Side-chain recognition between a minibinder and a GNAT family N-acetyltransferase

The target was a GNAT family N-acetyltransferase from Gammaproteobacteria, possibly a single domain of it: MNITYRSATSEDYQFTFELKKVAEMDAITAVFGWDEELQQELHRQEWNSGLPTIICMDGKPIGTYLLESKRGTLFFSRFFILPAFQNMGIGSQILQTIIKVSLQTHYPCKLCYLQCNRVGELYKRFGFIDYETDDAFVHMQFEPPFTHHMEAGVLLERIK

The starting binder was a miniprotein of 64 residues: MKLQRYVAKRLPGGITAEDFFRLYYIALKRWRREKGREVEDEEDMDEFAAEFIRLYRENADEFF

Modelled complex:
């Protein structure tokens, strides 16, 4: 099994839409209702806002995630893995990487997910804690501890 | 839903689906609190969309 990561290209447009649909349609239906035309339009706009990282197994796309940094905070989003590839430790490897970035930068890492999505159980296991919850969304963050082993140069470059 | 599509097509571009629903929920709760009713007609939809866009532009750093 060979897991690799790459930037998305225009060829990933339909894959990423179908992946989101498989991953979120039930939750969106429960909270807002599923409107296919709306979801196609939002996907088009999302594509223009910035592209996720594609998770590949043996060269084939199986998932996505996005990690962005803004003003000393990391934002983790668009995290989906096709059902056939879940429970293989892939999501855990990605979360370990995300947490390592948070520890190295001393930036907290924030995410949110729709109510009714079971992914929250995974996030809790990796030390994410609820900081805000409403009728539609759960917001979580990982707070890096005060002291951590890092390369001093990397830490200084990431603190702004 | 007709209101969601109405708003989505009027955006200046670049919103993610997650940010859209986050902002839509916030704007809808604010509308209900302030107006005491649902969005009902085209005048309401225009007002709602304008407020949504204003919130989107003003709070872009908070939406990811």
């Amino acid at each position: 099994m060979n897991i690799t990561y790459r930037s998305a290209t225009s060829e990933d447009y339909q894959f990423t839409f179908e992946l989101k649909k498989v991953a979120e349609m039930d939750a969106i239906t429960a909270v807002f209702g599923w409107d296919e035309e709306l979801q196609q339009e939002l996907h088009r706009q999302e594509w223009n806002s910035g592209l996720p990282t594609i998770i590949c197994m043996d060269g084939k796309p199986i998932g996505t995630y996005l990690l962005e940094s803004k003003r000393g905070t990391l934002f983790f989003s668009r995290f989906f893995i096709l059902p056939a590839f879940q429970n293989m430790g892939i999501g855990s490897q990605i979360l370990q990487t995300i947490i390592k970035v948070s520890l190295q930068t001393h930036y907290p890492c924030k995410l949110c997910y729709l109510q009714c999505n079971r992914v929250g159980e995974l996030y809790k296991r990796f030390g994410f804690i609820d900081y805000e919850t409403d009728d539609a969304f759960v917001h979580m963050q990982f707070e890096p501890p005060f002291t951590h082993h890092m390369e001093a140069g990397v830490l200084l470059e990431r603190i702004k | 839903m007709k209101l969601q599509r109405y708003v989505a097509k009027r955006l200046p571009g670049g919103i993610t689906a997650e940010d859209f629903f986050r902002l839509y929920y916030i704007a809808l709760k604010r509308w209900r609190r302030e107006k005491g009713r649902e969005v009902e007609d085209e005048e309401d939809m225009d007002e709602f969309a304008a407020e949504f866009i204003r919130l989107y532009r003003e709070n872009a750093d908070e939406f990811f």

The site centred on a helical stretch of the target where Leu38 and Leu42 lay among the polar Glu37, Glu41, Gln45 and Glu46. Target Phe32 and Phe137 offered aromatic surface, near loops carrying the acidic Asp35, Asp134 and Asp135. The binder's first helix rested near target Leu38, the following loop ran past target Gln45 and Glu46, and its second helix reached the target phenylalanines.

None of these binders was made or assayed; all structures and binding effects were predictions. Each mutant was built from, and compared with, the best design so far, called the incumbent.

The binder substitution p.Ala8Leu outperformed the starting design in silico by a wide margin and became the incumbent. In the first helix, Ala8 had offered a backbone hydrogen bond to target Gln45, whereas leucine lay against target Leu38, Glu41 and Leu42. The larger side chain probably covered a hydrophobic patch that a methyl group could not reach. Elsewhere, binder Gln4 gained a hydrogen bond to the backbone of target Phe32, and binder Tyr24 settled against the same residue.

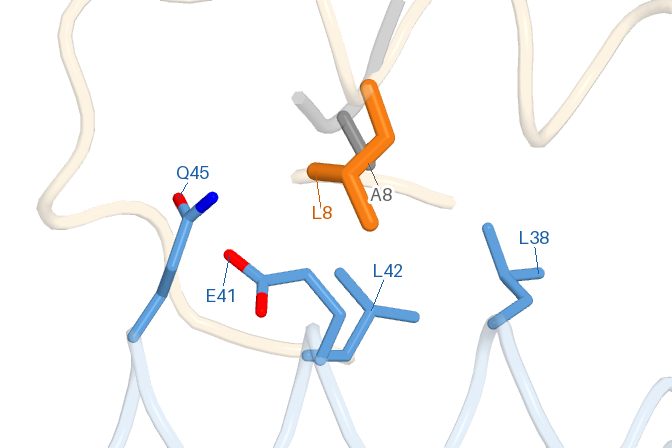
Binder p.Ala8Leu is shown with target Leu38, Glu41, Leu42 and Gln45, the old side chain in gray, the new one in orange and target residues in blue. In every panel, a dashed line is a polar contact in that particular model; a bond that most other predictions lack is treated as absent in the text.

With p.Phe20Tyr, predicted binding was about unchanged, and the incumbent stayed. Either ring at this position in the binder's second helix contacted target Leu38 and Leu42. The added hydroxyl found no hydrogen-bonding partner on the target, so it appeared to be tolerated without contributing.

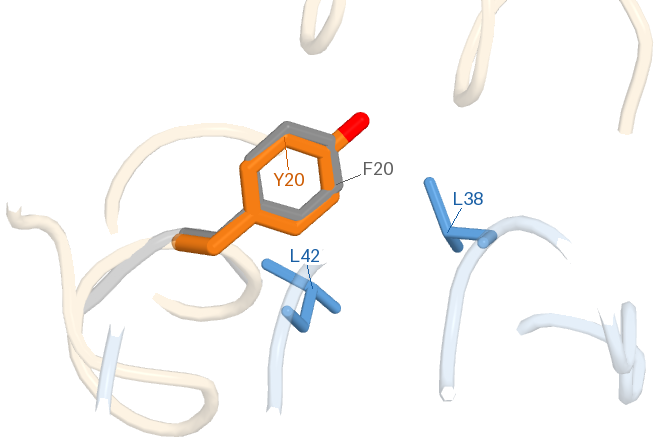
Binder p.Phe20Tyr is shown beside target Leu38 and Leu42.

The p.Leu8Ser mutant was expected to be a far weaker binder and was discarded. Leucine had covered target Leu38, Glu41 and Leu42, but with serine the binder could not be placed reliably on the target. A small, polar side chain is poorly suited to covering exposed leucines, which supported the inference that position 8 needed nonpolar bulk.

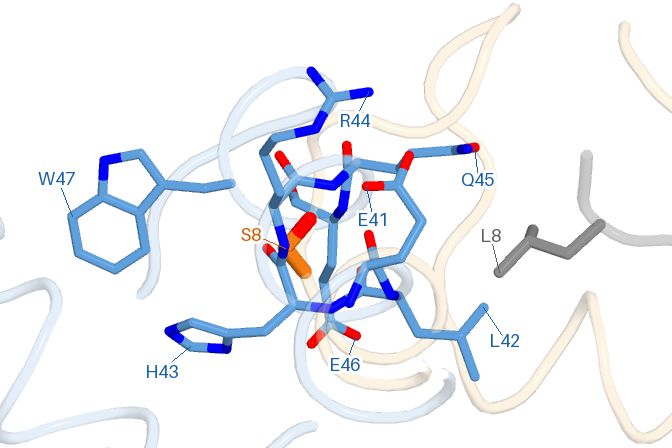
Binder p.Leu8Ser is laid onto the earlier design's pose, near target Glu41, Leu42 and Gln45.

The combination p.Leu8Asn + p.Gly13Thr + p.Gly14Leu also underperformed severely in silico and was dropped. No dependable bound arrangement emerged. In the incumbent's loop, Gly13 had grazed target Gln45, and the Gly14 backbone had hydrogen-bonded to it. Asparagine is close to leucine in size but polar, so the change at position 8 was a plausible cause, although replacing the flexible glycines could also have strained the loop.

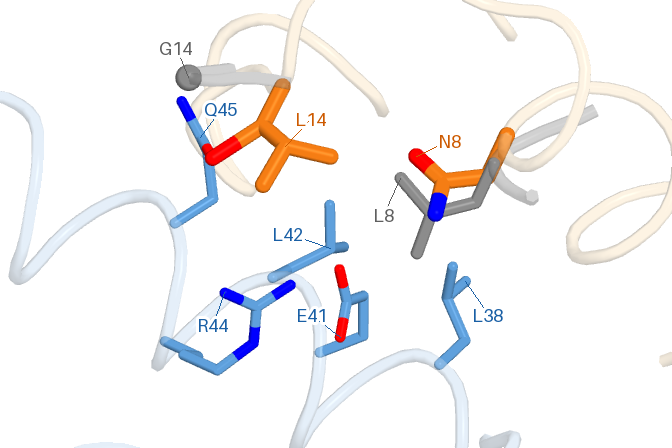
Binder p.Leu8Asn and p.Gly14Leu are shown with target Leu38, Glu41, Leu42 and Gln45.

For p.Arg5His + p.Glu18Ser + p.Phe64Tyr, the computed result was level with the incumbent, which was retained. Binder Arg5, in the first helix, had formed salt bridges with target Asp35 and Glu37; histidine stayed against these residues and hydrogen-bonded to Asp35. In the second helix, binder position 18 gave up target Cys112 for a glancing contact with Glu46. The binder's terminal residue lost its backbone hydrogen bond to target Lys70, and its loop lost those to target Gln45 and Glu46. The contacts did not explain why these losses cost so little.

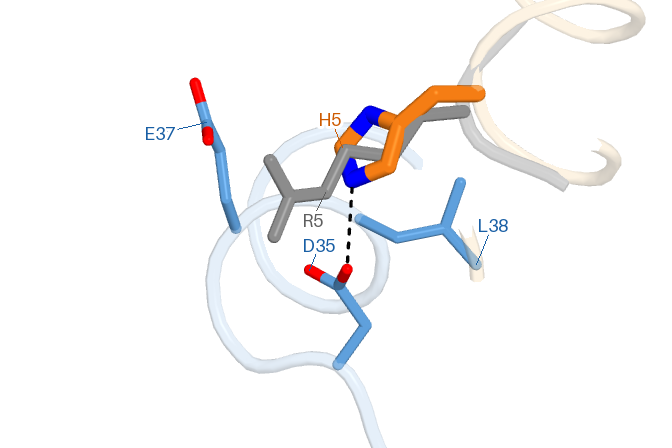
Binder p.Arg5His is shown with target Asp35, Glu37 and Leu38.

The mutant p.Arg22Trp + p.Glu38Asp + p.Phe64Pro likewise made no appreciable difference in silico and was not kept. Arg22, in the binder's second helix, had touched target Cys112 and Phe137, while tryptophan met target Phe137 and His139. Binder position 38, in a loop, had no persistent target contact in either form. Binder Pro64 lay against target Glu68 and Phe75, and the backbone hydrogen bond to target Lys70 passed to binder Phe63. The backbone bonds to target Gln45 and Glu46 again disappeared, so gains and losses may have cancelled.

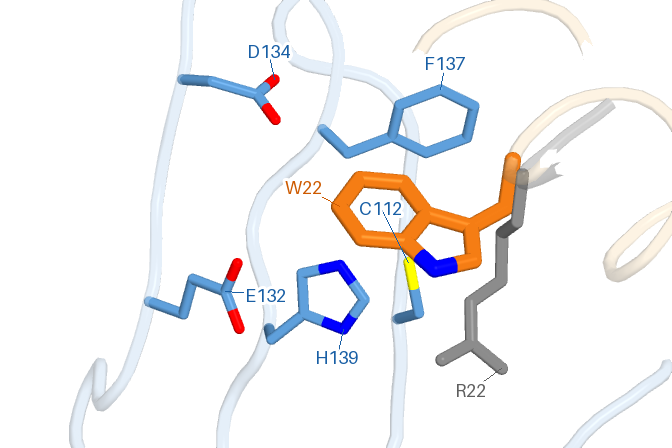
Binder p.Arg22Trp is shown near target Cys112, Phe137 and His139.

A weaker binder was expected from p.Thr16Tyr, and threonine was retained. This loop residue had rested on target Glu46. Tyrosine reached further, to target Ser49, Glu68 and Arg78, and hydrogen-bonded to Glu68. However, binder Gly14 and Ile15 lost their backbone hydrogen bonds to target Gln45 and Glu46. Earlier mutants had lost these without net penalty, so that alone was an incomplete explanation; accommodating the large ring may have distorted the loop.

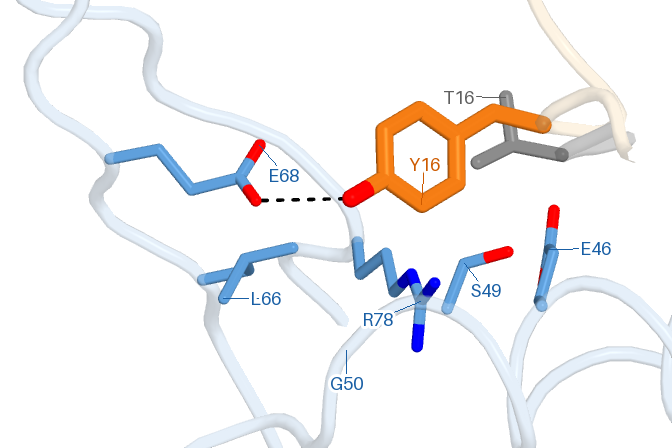
Binder p.Thr16Tyr is shown with target Glu46, Ser49, Glu68 and Arg78.

The pair p.Phe21Leu + p.Arg22Trp greatly underperformed the incumbent in silico and was set aside. From the binder's second helix, Phe21 had spanned target Phe32, Leu38 and Leu42; leucine touched target Ile28 and Phe32 instead. Binder Trp22 again met target Phe137 and His139. The loop's backbone bonds to target Gln45 and Glu46 were lost, as was the bond from binder Gln4 to target Phe32. Because tryptophan had been tolerated in another combination, suspicion fell on position 21, but this mutant could not separate the substitutions.

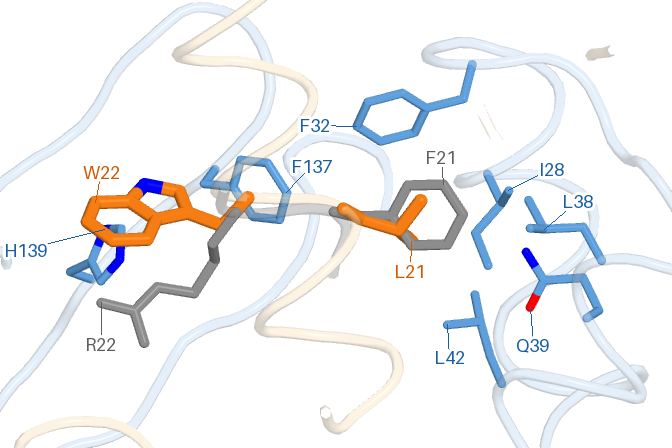
Binder p.Phe21Leu + p.Arg22Trp is shown with target Ile28, Phe32, Leu38, Leu42, Phe137 and His139.

On its own, p.Gln4Phe was expected to give a much weaker binder, and it was rejected. Glutamine in the first helix had hydrogen-bonded to the backbone of target Phe32 while leaning on target Leu38. Phenylalanine, whose side chain cannot make that bond, lay against target Glu37, Leu38 and Glu41, and the whole binder shifted. Binder Arg5 lost its salt bridge to target Asp35, and binder Leu8 left target Leu38. The glutamine therefore seemed to hold the helix in register.

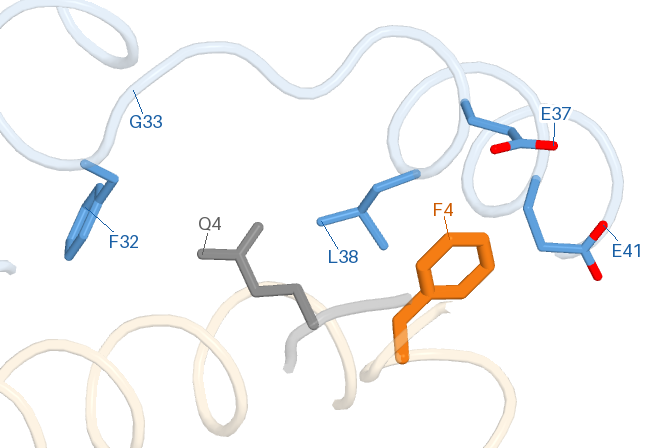
Binder p.Gln4Phe is shown with target Phe32, Glu37, Leu38 and Glu41.

The mutant p.Gly14Asp + p.Tyr25Trp outperformed the incumbent in silico and replaced it. In the binder's loop, Asp14 lay against target Gln45 and hydrogen-bonded to Asn48, where glycine had made a backbone bond to Gln45. In the second helix, Trp25 kept the tyrosine's contacts with target Phe32, Ala136 and Phe137, but hydrogen-bonded to target Asp134 instead of the Asp135 backbone. Binder Lys29 gained a salt bridge to target Asp134, while backbone bonds to target Glu46 were lost. An indole, with its broad face and hydrogen-bond donor, plausibly suited this aromatic patch with an acidic rim, though the credit belonged to the pair.

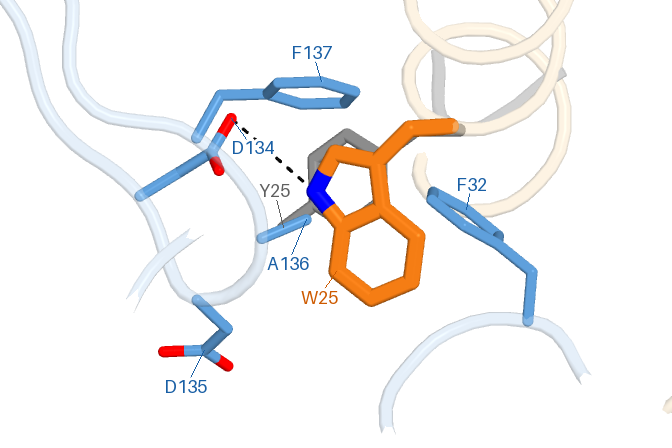
Binder p.Tyr25Trp is shown with target Phe32, Asp134, Asp135, Ala136 and Phe137.

Predicted binding fell sharply with p.Ile15Leu + p.Lys29Phe, which was not carried forward. Binder Ile15 had made a backbone hydrogen bond from the loop to target Gln45, and binder Lys29 had paired with target Asp134; the mutant yielded no trustworthy complex. Phenylalanine removed a complementary charge, and leucine's different branching may have altered the loop. Either could have been responsible.

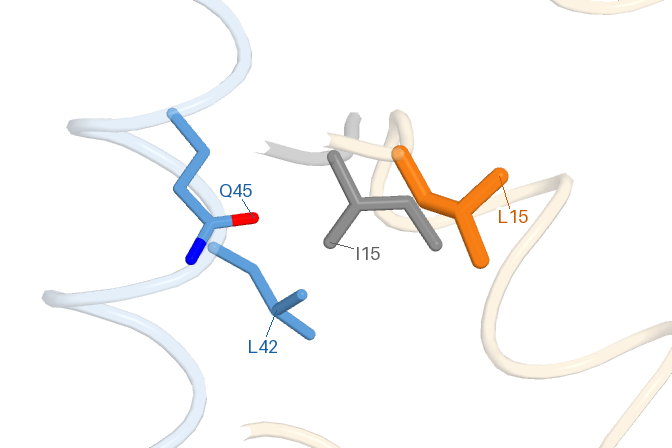
Binder p.Ile15Leu is shown near target Leu42 and Gln45.

The substitution p.Arg5Lys performed on a par with the incumbent in silico, so arginine stayed. Lysine preserved the salt bridges to target Asp35 and Glu37, while its packing moved from target Glu37 to Asp35 and Leu38. Either cation appeared to satisfy this acidic edge of the site.

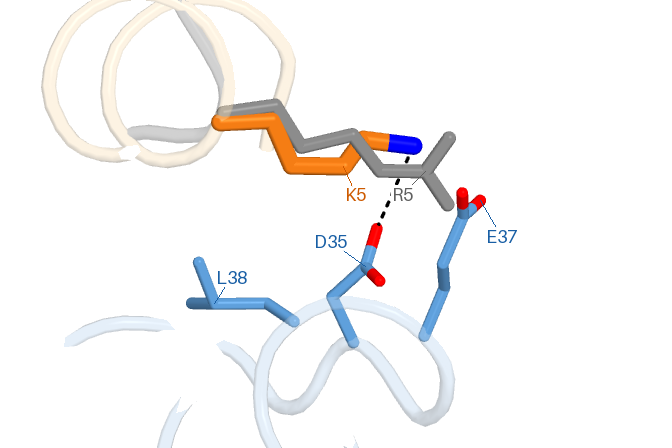
Binder p.Arg5Lys is shown with target Asp35, Glu37 and Leu38.

The p.Phe21Met mutant underperformed in silico and was discarded. The phenyl ring had contacted target Phe32, Leu38, Gln39 and Leu42, whereas methionine reached only target Ile28 and Phe32. As with leucine earlier, the side chain remained hydrophobic but lost touch with the target's leucine-bearing helix, which suggested that shape mattered here.

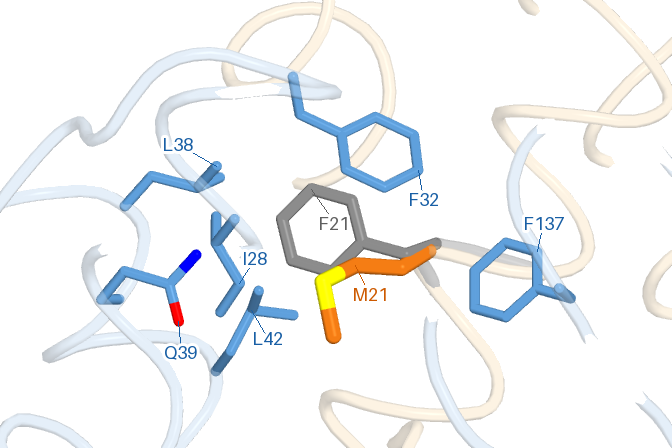
Binder p.Phe21Met is shown with target Ile28, Phe32, Leu38, Gln39 and Leu42.

The pair p.Glu18Met + p.Phe21Leu was expected to bind about as well as the incumbent and did not displace it. Binder Leu21 again touched only target Ile28 and Phe32. Binder Met18 lay on target Phe137, where glutamate had contacted target Cys112, and binder Trp25 gained contact with target Val31. The new nonpolar packing may have offset the loss of the ring. Phe21 was thus replaceable in at least this background.

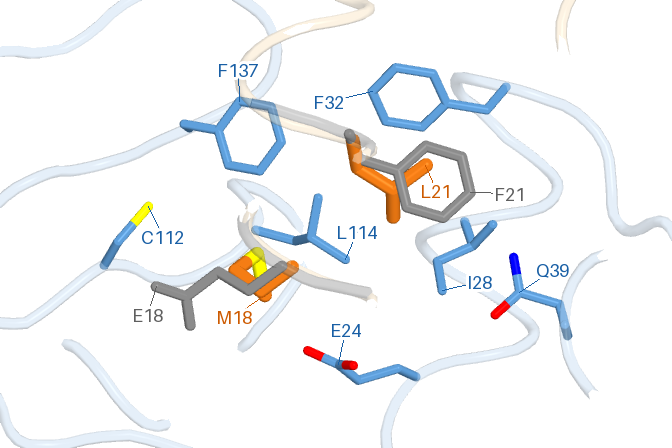
Binder p.Glu18Met + p.Phe21Leu is shown with target Ile28, Phe32, Gln39, Cys112 and Phe137.

A stronger binder was expected from p.Ala17Thr + p.Glu18Met + p.Arg22Trp, which became the incumbent. All three positions lay in the binder's second helix. Ala17 had touched target Leu42; threonine kept that contact and added hydrogen bonds to target Lys20 and Glu46. Binder Met18 and Trp22 left target Cys112 and lay on target Phe137, with the tryptophan also reaching His139. Binder Phe21 and Trp25 extended to target Ile28 and Val31, respectively, although binder Asp14 lost its bond to target Asn48. A small polar anchor and fuller cover of the aromatic patch probably helped, but no substitution was tested alone.

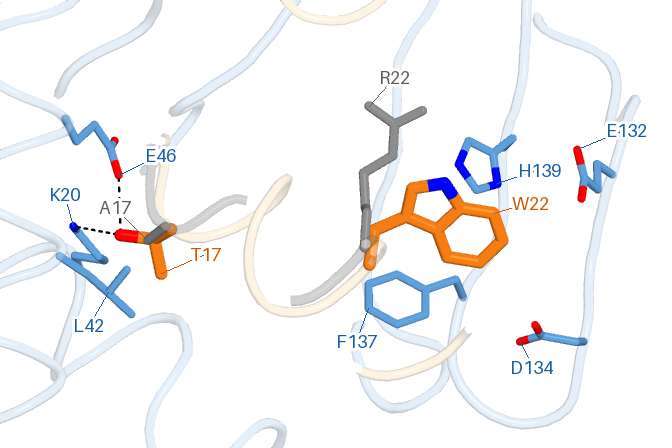
Binder p.Ala17Thr and p.Arg22Trp are shown with target Lys20, Leu42, Glu46, Phe137 and His139.

In this new background, p.Arg5Lys again left predicted binding essentially unchanged and was not adopted. Lysine reproduced arginine's salt bridges to target Asp35 and Glu37 and lay against target Leu38. The repeat suggested that the guanidinium group offered no special advantage.

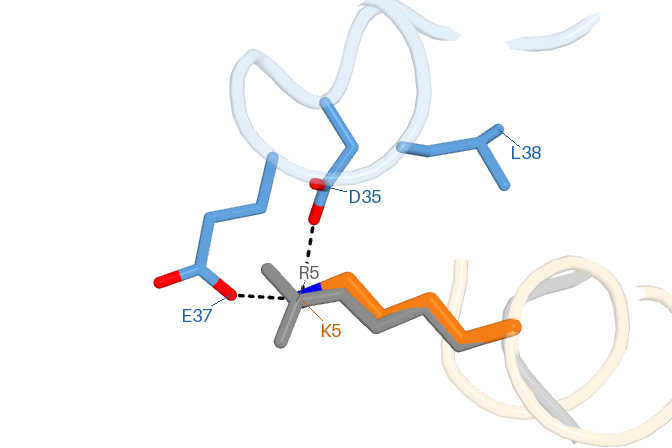
Binder p.Arg5Lys is shown beside target Asp35, Glu37 and Leu38.

The mutant p.Ile15Arg + p.Lys29Arg underperformed heavily in silico and was rejected. Binder Arg29 maintained the salt bridge to target Asp134. Binder Arg15, however, lost isoleucine's backbone hydrogen bond to target Gln45 and only brushed target Leu42, Gln45 and Glu46, while binder Thr17 lost its packing against target Lys20. With the charge at position 29 preserved, disturbance of the loop was the likelier cause, though it was not isolated.

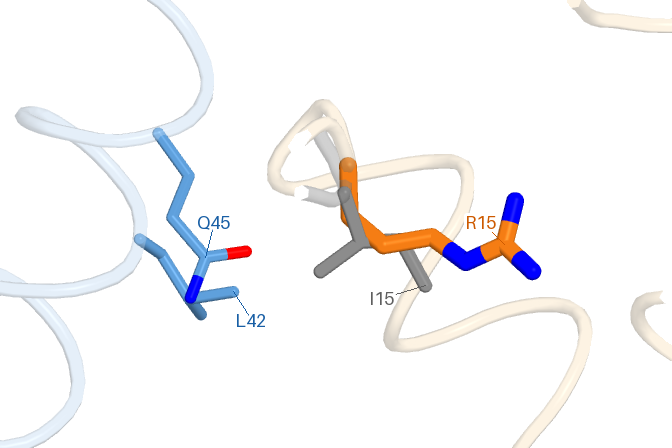
Binder p.Ile15Arg is shown near target Leu42 and Gln45.

The best design overall carried p.Ala8Leu + p.Gly14Asp + p.Ala17Thr + p.Glu18Met + p.Arg22Trp + p.Tyr25Trp. It far outperformed the starting binder in silico, and its interface was predicted with confidence.

Its sequence was: MKLQRYVLKRLPGDITTMDFFWLYWIALKRWRREKGREVEDEEDMDEFAAEFIRLYRENADEFF

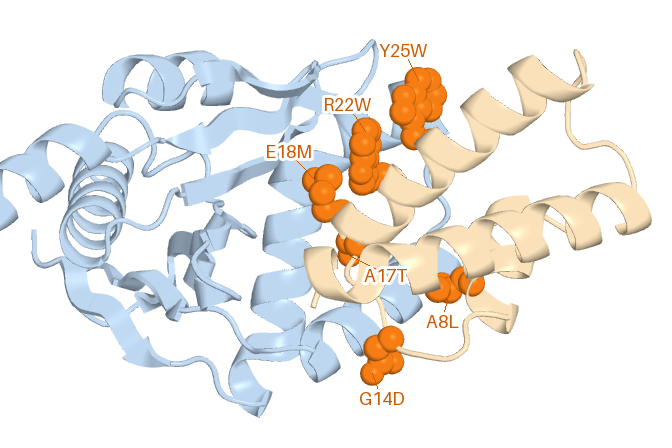
The whole final complex is shown with the target in pale blue, the binder in pale orange and the side chains that differ from the start as orange spheres.

Taken together, the predictions favored a binder that covered two hydrophobic areas of the target. Over target Leu38 and Leu42, they favored leucine at binder position 8, the only substitution to give a large gain alone, and either phenylalanine or tyrosine at position 20. Phenylalanine at binder position 21 linked this area to target Phe32. Over target Phe32, Phe137 and His139, they favored large, mostly nonpolar side chains, namely binder Met18, Trp22 and Trp25, each supported only as part of a combination.

Around these areas, the predictions favored well-placed polar groups: binder Gln4 for the backbone of target Phe32 and, again in combinations, binder Thr17 for target Lys20 and Glu46 and binder Asp14 beside target Gln45. Binder Lys29 complemented target Asp134, while arginine, lysine or, in one combination, histidine served at binder position 5 opposite target Asp35 and Glu37. On the binder, the predictions disfavored small or polar residues at position 8, phenylalanine at 4, tyrosine at 16, uncompensated loss of the ring at 21, and joint replacement of Ile15 and Lys29. Added bulk was expected to help only where it fitted the target without displacing the binder.